The target is a DUF4298 domain-containing protein from Lawsonella.

Target sequence: MDDKKLLARIEEMESILNRLTTLLSEADGLLTEVEGAVPSYEKIKEYYCGPLQREDVEAYDAGKIPPDVPCGILSEDAIYDLFFEYQNTAIHMLELATTMVKTA

Starting antibody Fv, numbered sequentially along the heavy (H:) and light (L:) chains, with target residues left unprefixed: VH: EVQLVQSGAEVKKPGESLKISCKGSGYIFASRYISWVRQMPGKGLEWMGFIDPEDSSTNYAPSFQGQVTISADKSISTAYLQWSSLKASDTAMYYCARGPPGRRGRTAYSWGQGTLVTVSS VL: DIQMTQSPSSLSASVGDRVTITCRASQSIYNVLAWYQQKPGKAPKLLIYAANLLRSGVPSRFSGSGSGTDFTLTISSLQPEDFATYYCQQYYSKTATFGQGTKVEIK

The two are predicted to dock like this:
């Protein structure tokens, strides 16, 4: 085996090793953060599915909220988008985990 | 308030071209996908495809690929469905619909009122 | 394409009845399923997404259940305004598909 093929193969494999090691470490950190945020998601879901969000929309419509207070939470689109993106992220994780288990 | 307002009903002959429109208001138009849905007389709903108005990328259901063109002009908040040569089998109600952003934006959260297209000789 | 099969294609029921409509996917779609209501001459309305999450303003007599391939829409006590055609839709794959519809008629 010539020395150039040996060194090129080692360099390529070392680069892949370093990239995967970094990616998996960063992914674990982010997944830990998302796991810790599940209770916050449940809280906002309860807010929307219960009476409080509708009460706050009524207060907004009655002019009781100062105009400089951010009120994105009162938008049906914002809440729908969050629930849909939470679902999308969860499905992405399931599909990825299936691929990773199959290739392990 | 989110609204999708479609162009009026069309009566056409086979072989004619047609472009129908769907104008969005009450939201940032380019931030969400626009889908088109066909409903033939007395039949169910058929998903045709969608467009991302931000970059004009499209996705079509296989049976509609090459049969219609979906386009958008985000400067006027409008999506389009277009035929170069209509067939009698294109007679249907056509709805535009808006869903959430992202790769799963194929749900139809807000709907236009529909455009009836009648193609007859 | 993922085929969606609804059952029944039509049913007759009285006000106050419990109505159950089923939808079967040709492969697993997890919970990535929506239900729509359509009245004659009107655009469809989204009722339920993610198999069981009610859209804001949808009455609580509507509920959805299921995951994987088998899904159910239930109306616990049918009201006069609920006579309509109902469609399931998978939005899991790149090509979304609808079921063929279930017409709920007054008996």
């Amino acid at each position: 085996m010539d020395d150039k093929k040996l060194l090129a193969r080692i360099e390529e494999m070392e680069s892949i090793l370093n990239r995967l090691t970094t990616l998996l470490s960063e992914a674990d950190g982010l997944l830990t953060e998302v796991e810790g945020a599940v209770p916050s998601y449940e809280k906002i879901k309860e807010y929307y599915c219960g009476p409080l969000q509708r009460e706050d929309v009524e207060a907004y419509d009655a002019g009781k909220i100062p105009p400089d207070v951010p009120c994105g939470i009162l938008s049906e689109d914002a809440i729908y988008d969050l629930f849909f993106e939470y679902q999308n992220t969860a499905i992405h994780m399931l599909e990825l985990a299936t691929t990773m288990v199959k290739t392990a | 308030e989110v609204q999708l307002v479609q162009s009026g009903a069309e009566v056409k002959k086979p072989g004619e071209s047609l472009k129908i429109s769907c104008k969005g208001s009450g939201y940032i138009f380019a931030s969400r996908y626009i889908s088109w849905v066909r409903q033939m007389p007395g039949k169910g709903l058929e998903w045709m495809g969608f467009i991302d108005p931000e970059d004009s990328s499209t996705n079509y259901a296989p049976s509609f690929q090459g049969q219609v063109t979906i386009s958008a002009d985000k400067s006027i908040s409008t999506a389009y469905l277009q035929w170069s040569s209509l067939k009698a089998s294109d007679t249907a109600m056509y709805y535009c619909a808006r869903g959430p952003p992202g790769r799963r934006g194929r749900t139809a959260y807000s709907w236009g009122q529909g455009t009836l297209v009648t193609v007859s000789s | 394409d993922i085929q969606m099969t609804q059952s029944p294609s039509s049913l007759s029921a009285s006000v106050g009845d419990r109505v159950t409509i089923t939808c079967r996917a040709s492969q697993s779609i997890y919970n990535v399923l929506a239900w729509y209501q359509q009245k004659p001459g009107k655009a469809p309305k989204l009722l339920i997404y993610a198999a069981n999450l009610l859209r804001s303003g949808v009455p609580s007599r509507f509920s959805g259940s299921g995951s994987g391939t088998d899904f159910t829409l239930t109306i616990s006590s049918l009201q006069p305004e609920d006579f309509a055609t109902y469609y399931c839709q998978q939005y899991y794959s790149k090509t979304a598909t609808f079921g063929q519809g279930t017409k709920v008629e007054i008996k």

All structures and changes in binding described here were computed, and none was measured.

The first mutant carried L:S56W, in CDR-L2, where the serine rested against Y48 on a target helix. It ranked about level with the starting design. The tryptophan lay against R54 and E76 instead, while L:Y30 lost its packing on I91 and L:Y92 its hydrogen bond to E95. The new contacts may simply have offset those losses.

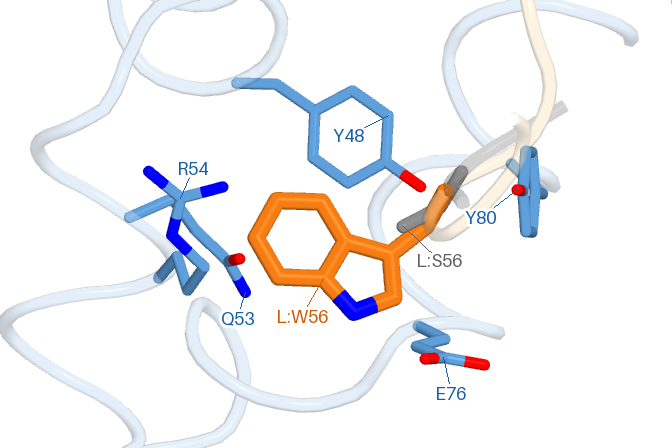
L:S56W near target Y48, R54 and E76, with the old side chain gray, the new one orange and target residues blue. In every panel, a dashed line is a polar contact in that particular model; the discussion ignores those that don't recur across predictions.

Next, H:P100F + L:S56N replaced a CDR-H3 proline that packed on F84, along with the serine beside Y48. The pair was predicted to weaken binding. The complex could not be modelled with confidence, so there were no new contacts to interpret and neither swap could be singled out.

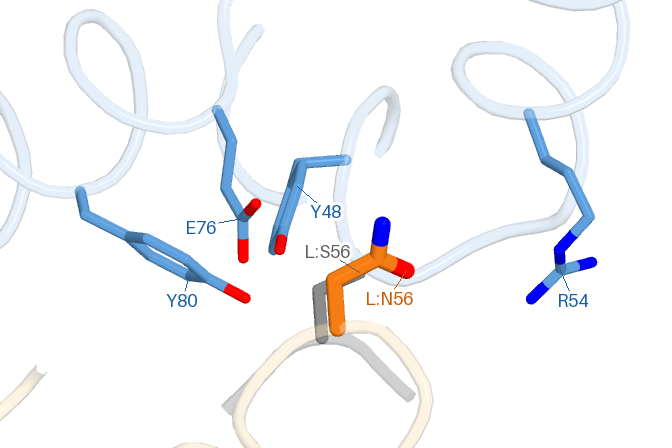
L:S56N with target Y48, R54, E76 and Y80.

L:V32L + L:S56F enlarged both a CDR-L1 valine touching I91 and that same serine. Predicted binding was essentially unchanged. The leucine reached Q87 as well as I91, but L:Y91 stopped packing on Q87, and the phenylalanine met E76 in place of Y48. The added bulk seemed to redistribute contacts without improving the fit.

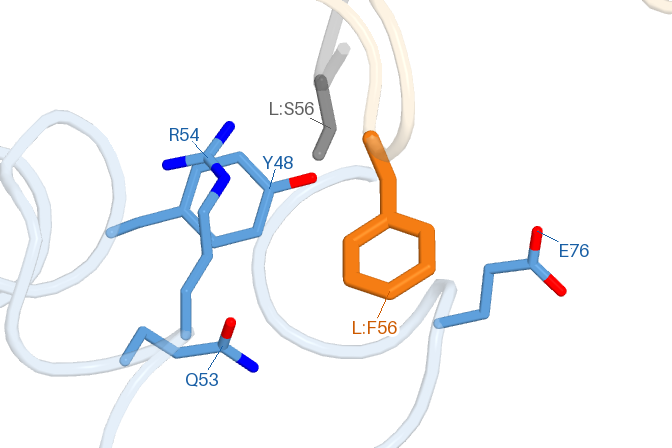
L:S56F with target Y48, Q53, R54 and E76.

H:R98G + H:R103N removed two CDR-H3 arginines, the first salt-bridged to D77 in a target loop and the second lying against the target's H92. This was a poorer predicted binder, and no reliable placement emerged for it. Losing the charge pair is a plausible cause, although the two swaps could not be separated.

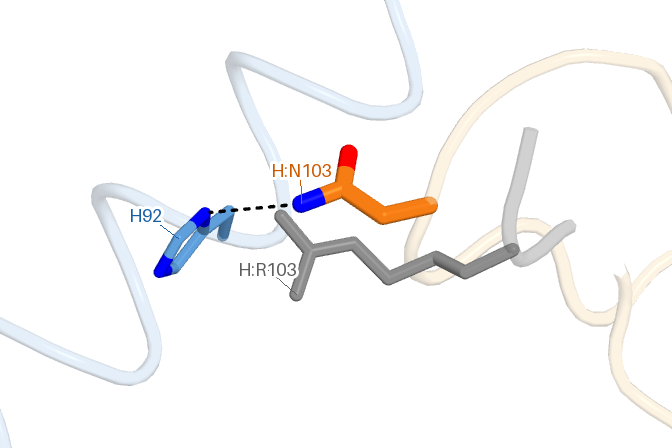
H:R103N with the target's H92.

In H:G105S + H:Y109I, both in CDR-H3, the glycine had only grazed F84 and the tyrosine had packed on Y80. The ranking hardly moved. The serine gained a backbone hydrogen bond with N88, the isoleucine touched Y80 and F84, and H:R104 settled against the target's H92. An aliphatic side chain could apparently cover this aromatic patch about as well as a ring.

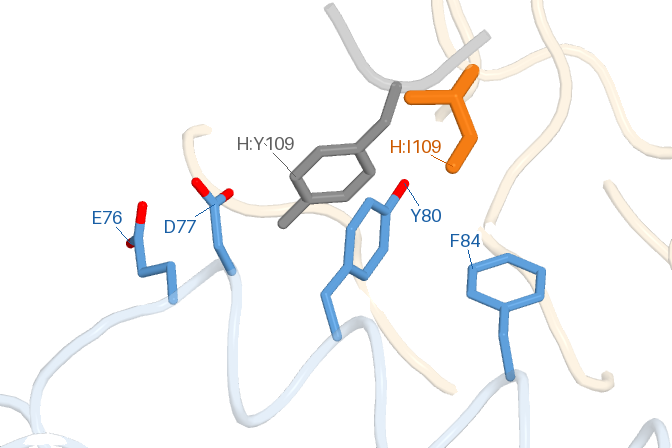
H:Y109I with target E76, D77, Y80 and F84.

H:R98Y + H:Y109K changed the arginine paired with D77 and the tyrosine on Y80. The mutant was expected to bind about as well as the starting design. The new tyrosine scarcely reached D77 and L:Y92 lost its hydrogen bond to E95, but the lysine packed on D77 and Y80 and formed salt bridges with D77 and D81. Relocating the positive charge probably made up for removing the arginine.

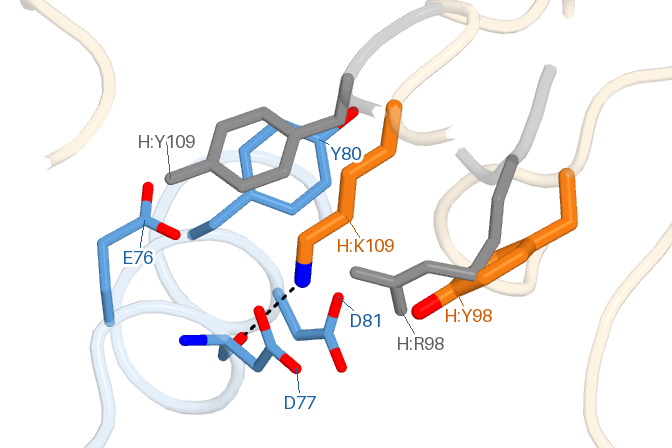
H:R98Y + H:Y109K with target E76, D77, Y80 and D81.

L:S56T added a methyl group to the serine next to Y48. It made no appreciable difference to predicted binding. The threonine hydrogen-bonded to Y48 where the serine had packed, apparently an even trade. The starting design was still the current lead.

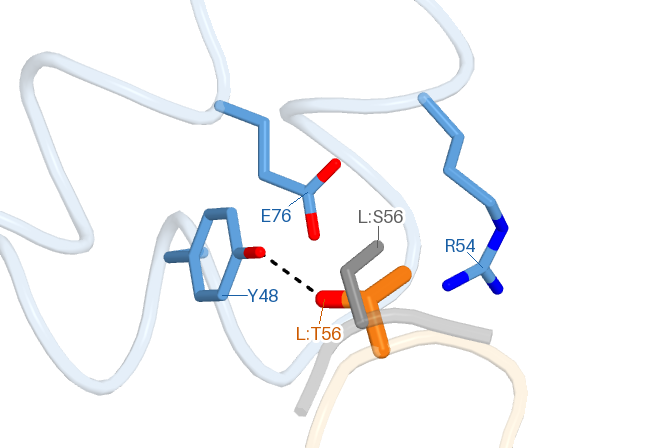
L:S56T with target Y48, R54 and E76.

L:Y49M altered a framework tyrosine that sat against Y80 and F83. The swap was predicted to strengthen binding, and this mutant became the current lead. The methionine packed on Y80, F83 and F84 and made a backbone hydrogen bond with Y80. Elsewhere, H:R103 gained a backbone hydrogen bond with N88, while H:Y109 reached D77 and bonded to the Y80 backbone. A flexible hydrophobic chain likely fitted among the target's rings better than a rigid tyrosine, letting the heavy chain settle too.

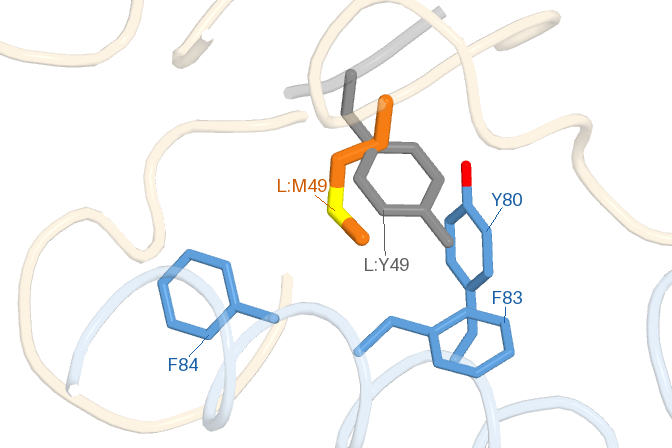
L:Y49M with target Y80, F83 and F84.

On that background, H:Y109H replaced a tyrosine that now packed on D77 and Y80 and hydrogen-bonded to D81 and the Y80 backbone. It ranked lower. The histidine stayed on Y80 and bonded to D77, but the tyrosine's hydrogen bonds were gone. So were the backbone bonds of H:R103 and L:M49 and the packing of H:R104 on F84. The shorter, more polar ring probably could not sustain that network.

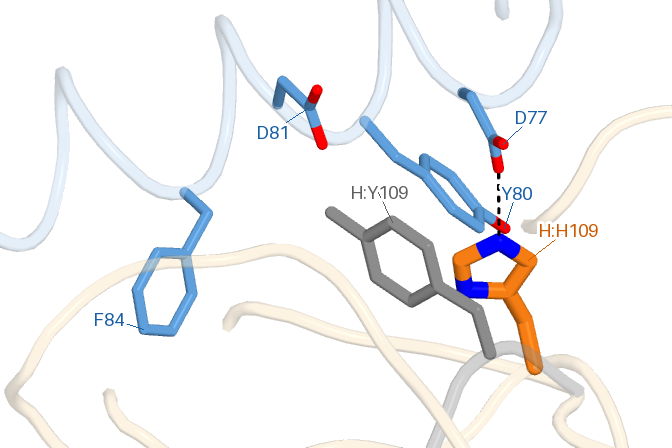
H:Y109H with target D77, Y80, D81 and F84.

H:T107V + L:Y92H involved a CDR-H3 threonine at the fringe of F84 and a CDR-L3 tyrosine that packed on I91 and hydrogen-bonded to E95. The mutant ranked alongside the current lead. The valine packed on F84, whereas the histidine barely reached E95, so a hydrophobic gain in one place may have balanced a loss in the other.

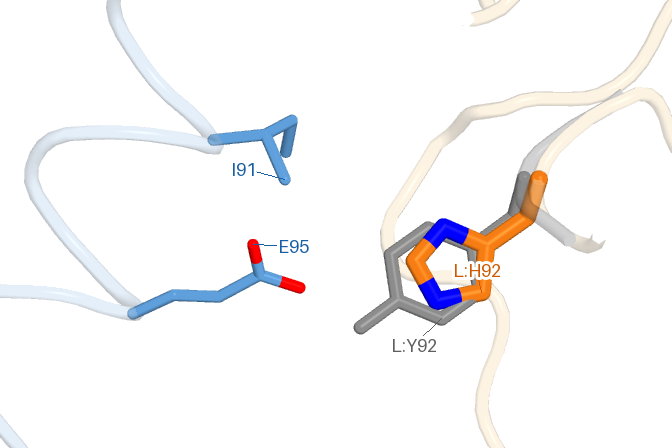
L:Y92H with target I91 and E95.

H:T107L + L:S56W changed the same threonine near F84 and the serine, which in the current lead both packed on Y48 and shared a backbone hydrogen bond with it. This mutant was expected to be a stronger binder, and both swaps were carried forward. The tryptophan kept those contacts and added a hydrogen bond to Q53, while the leucine only brushed F84. H:Y109 engaged D81 more closely, though H:R103 lost its bond with N88. Since L:S56W alone had been neutral in the starting design, the gain may have depended on the leucine, on L:M49, or on the combination.

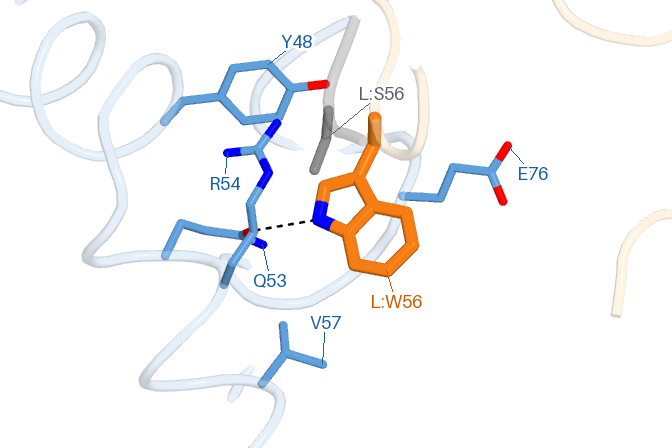
L:S56W with target Y48, Q53, R54, V57 and E76.

H:L107D + L:A50L replaced that leucine at the edge of F84 and a CDR-L2 alanine lightly touching Q87. The result was a far poorer predicted binder. The aspartate found no stable partner, and although the new leucine packed on F83 and Q87, H:Y109 lost its packing on D77 and its hydrogen bonds to D81. A carboxylate may suit this aromatic and acidic surface poorly, or the bulk at L:50 may have displaced the heavy chain.

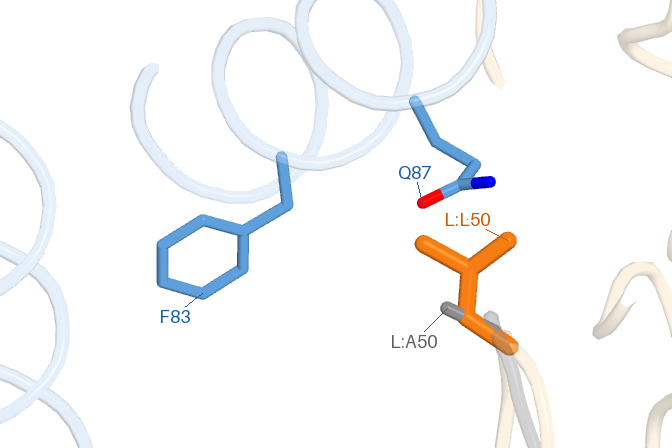
L:A50L with target F83 and Q87.

In H:Y109D + L:L53I, the tyrosine had spanned D77, Y80 and D81, and the CDR-L2 leucine had touched K45 and F83, with a backbone hydrogen bond to Y80. The mutant ranked below the current lead. The isoleucine kept those contacts and added packing on Y48 and Y80, but the aspartate sat close to the like-charged D81. The salt bridges from H:R98 to D77 and from L:R55 to E76 also disappeared. Repulsion was the likelier cause, though neither swap was tried alone.

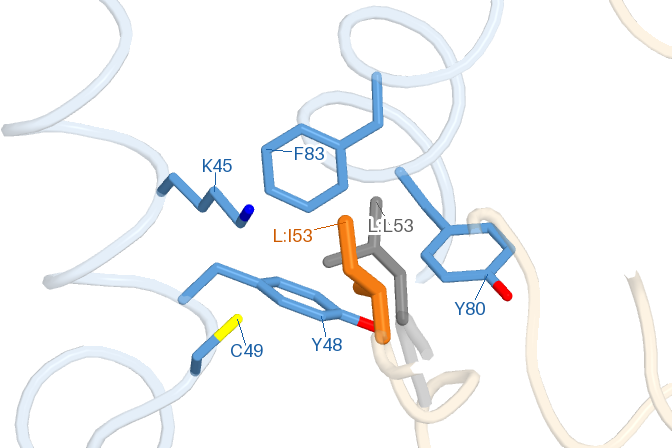
L:L53I with target K45, Y48, Y80 and F83.

H:P101R + L:M49Y exchanged a CDR-H3 proline resting on D81 and returned the methionine among Y80, F83 and F84 to tyrosine. Together they were predicted to weaken binding greatly. The arginine made no lasting contact, despite the acids nearby. The tyrosine touched the same rings but lacked the backbone bond with Y80, and H:Y109 lost its packing on D77 and its bonds to the target backbone. This fitted the earlier preference for methionine, although the arginine may have contributed.

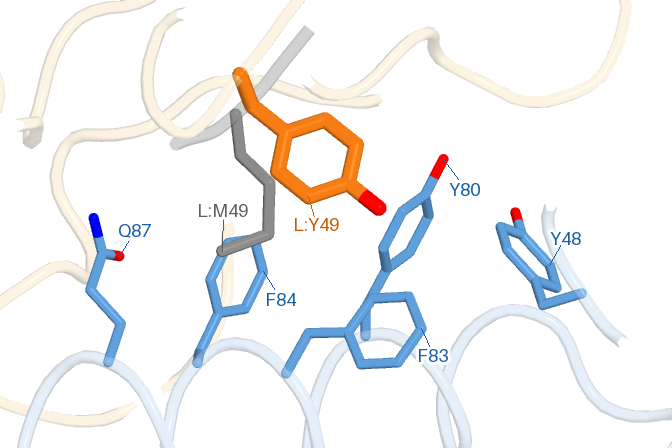
L:M49Y with target Y48, Y80, F83, F84 and Q87.

H:P101H + L:V32A changed the same proline on D81 and the valine, which now packed on Q87 and I91. The mutant ranked higher and took over as the current lead. Both new residues made only slight contact, the histidine with F84 and E85 and the alanine with Q87 and I91. However, H:R103 regained its bond with N88, L:N31 packed on Q87 and L:Y92 on E95, while H:Y109 gave up its bonds to the target backbone. The benefit was probably indirect, and the contacts did not show which swap supplied it.

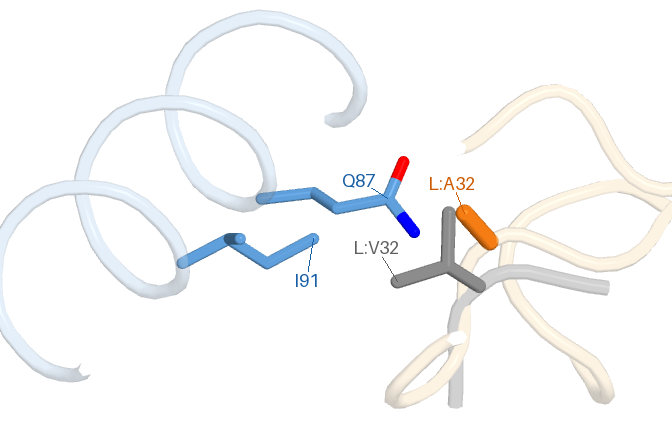
L:V32A with target Q87 and I91.

H:P100F, this time alone, replaced the proline on F84. It was expected to be a weaker binder. The phenylalanine spread across Y80, D81 and F84, but H:Y109 lost its packing on D77 and its hydrogen bond to D81, and H:R103 its bond with N88. The large ring may have crowded its neighbors, or the loop may have needed proline's rigidity.

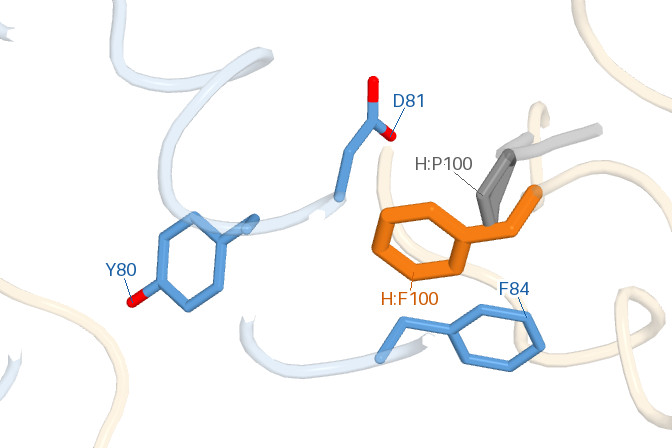
H:P100F with target Y80, D81 and F84.

H:G105S + L:R55S altered the glycine grazing F84 and a CDR-L2 arginine that packed on E76 and Y80 and formed salt bridges with E76 and D77. The pair ranked lower. H:S105 still barely met F84, and L:S55 offered only a hydrogen bond to Y80. Packing by H:R104, H:Y109 and L:L46 was also lost. As H:G105S had appeared in a neutral mutant earlier, the missing positive charge was the more likely explanation.

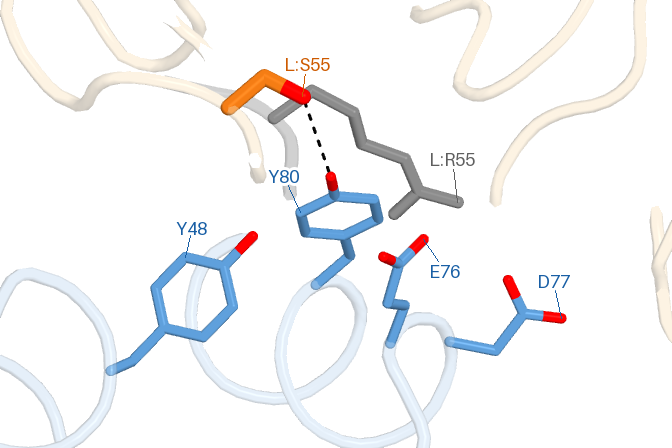
L:R55S with target Y48, E76, D77 and Y80.

H:R98Q put a neutral side chain in place of the arginine salt-bridged to D77. It was predicted to weaken binding. The glutamine hardly touched D77, and H:R104 came away from F84. The charge itself seemed to matter, since the only tolerated removal of this arginine had come with a lysine at H:109 to pair with D77.

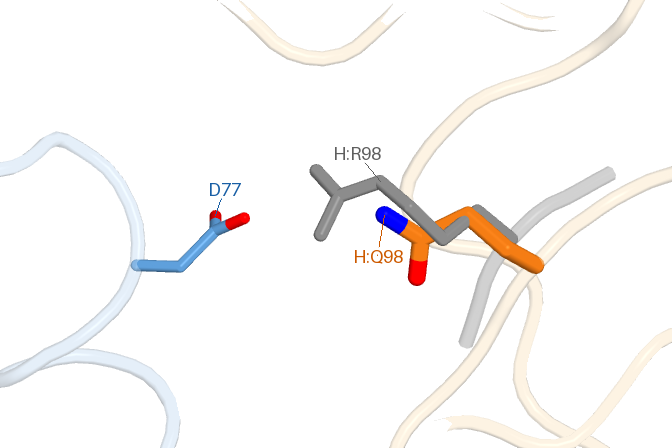
H:R98Q with target D77.

The best design overall carried H:P101H + H:T107L + L:V32A + L:Y49M + L:S56W. It ranked far higher than the starting design, and its interface was modelled with moderate confidence.

Final sequence: VH: EVQLVQSGAEVKKPGESLKISCKGSGYIFASRYISWVRQMPGKGLEWMGFIDPEDSSTNYAPSFQGQVTISADKSISTAYLQWSSLKASDTAMYYCARGPHGRRGRLAYSWGQGTLVTVSS VL: DIQMTQSPSSLSASVGDRVTITCRASQSIYNALAWYQQKPGKAPKLLIMAANLLRWGVPSRFSGSGSGTDFTLTISSLQPEDFATYYCQQYYSKTATFGQGTKVEIK

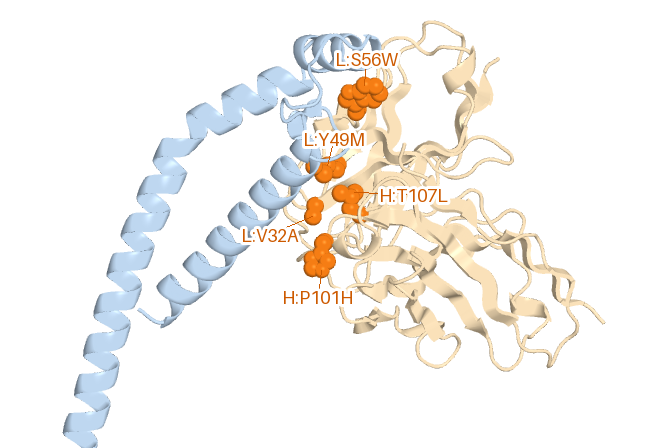
The final complex, with the target pale blue, the binder pale orange and the side chains that differ from the start shown as orange spheres.

The predictions favor a binder that covers the target's aromatic patch of Y80, F83 and F84 with well-fitted hydrophobic side chains. These are a flexible methionine at L:49, the only swap to improve the ranking alone, a compact proline at H:100 and, less certainly, leucine at H:107. The neighboring acids E76, D77 and D81 call for positive charge, supplied by H:R32, H:R98 and L:R55, while tyrosine at H:109 links the acidic and aromatic regions.

Farther along the helix, the favored design meets Q87 with hydrogen bonds from L:N31 and L:Y91, N88 and the target's H92 with H:R103, and I91 and E95 with H:R104, L:Y30 and L:Y92. Tryptophan at L:56 against Y48 and Q53, alanine at L:32 and histidine at H:101 have support only in combinations.

The predictions argue against aspartate at H:107 or H:109, histidine at H:109, phenylalanine at H:100, and removing a positive charge from the acidic loop without replacing it. Extra contacts from a larger side chain are worth little if its neighbors lose theirs.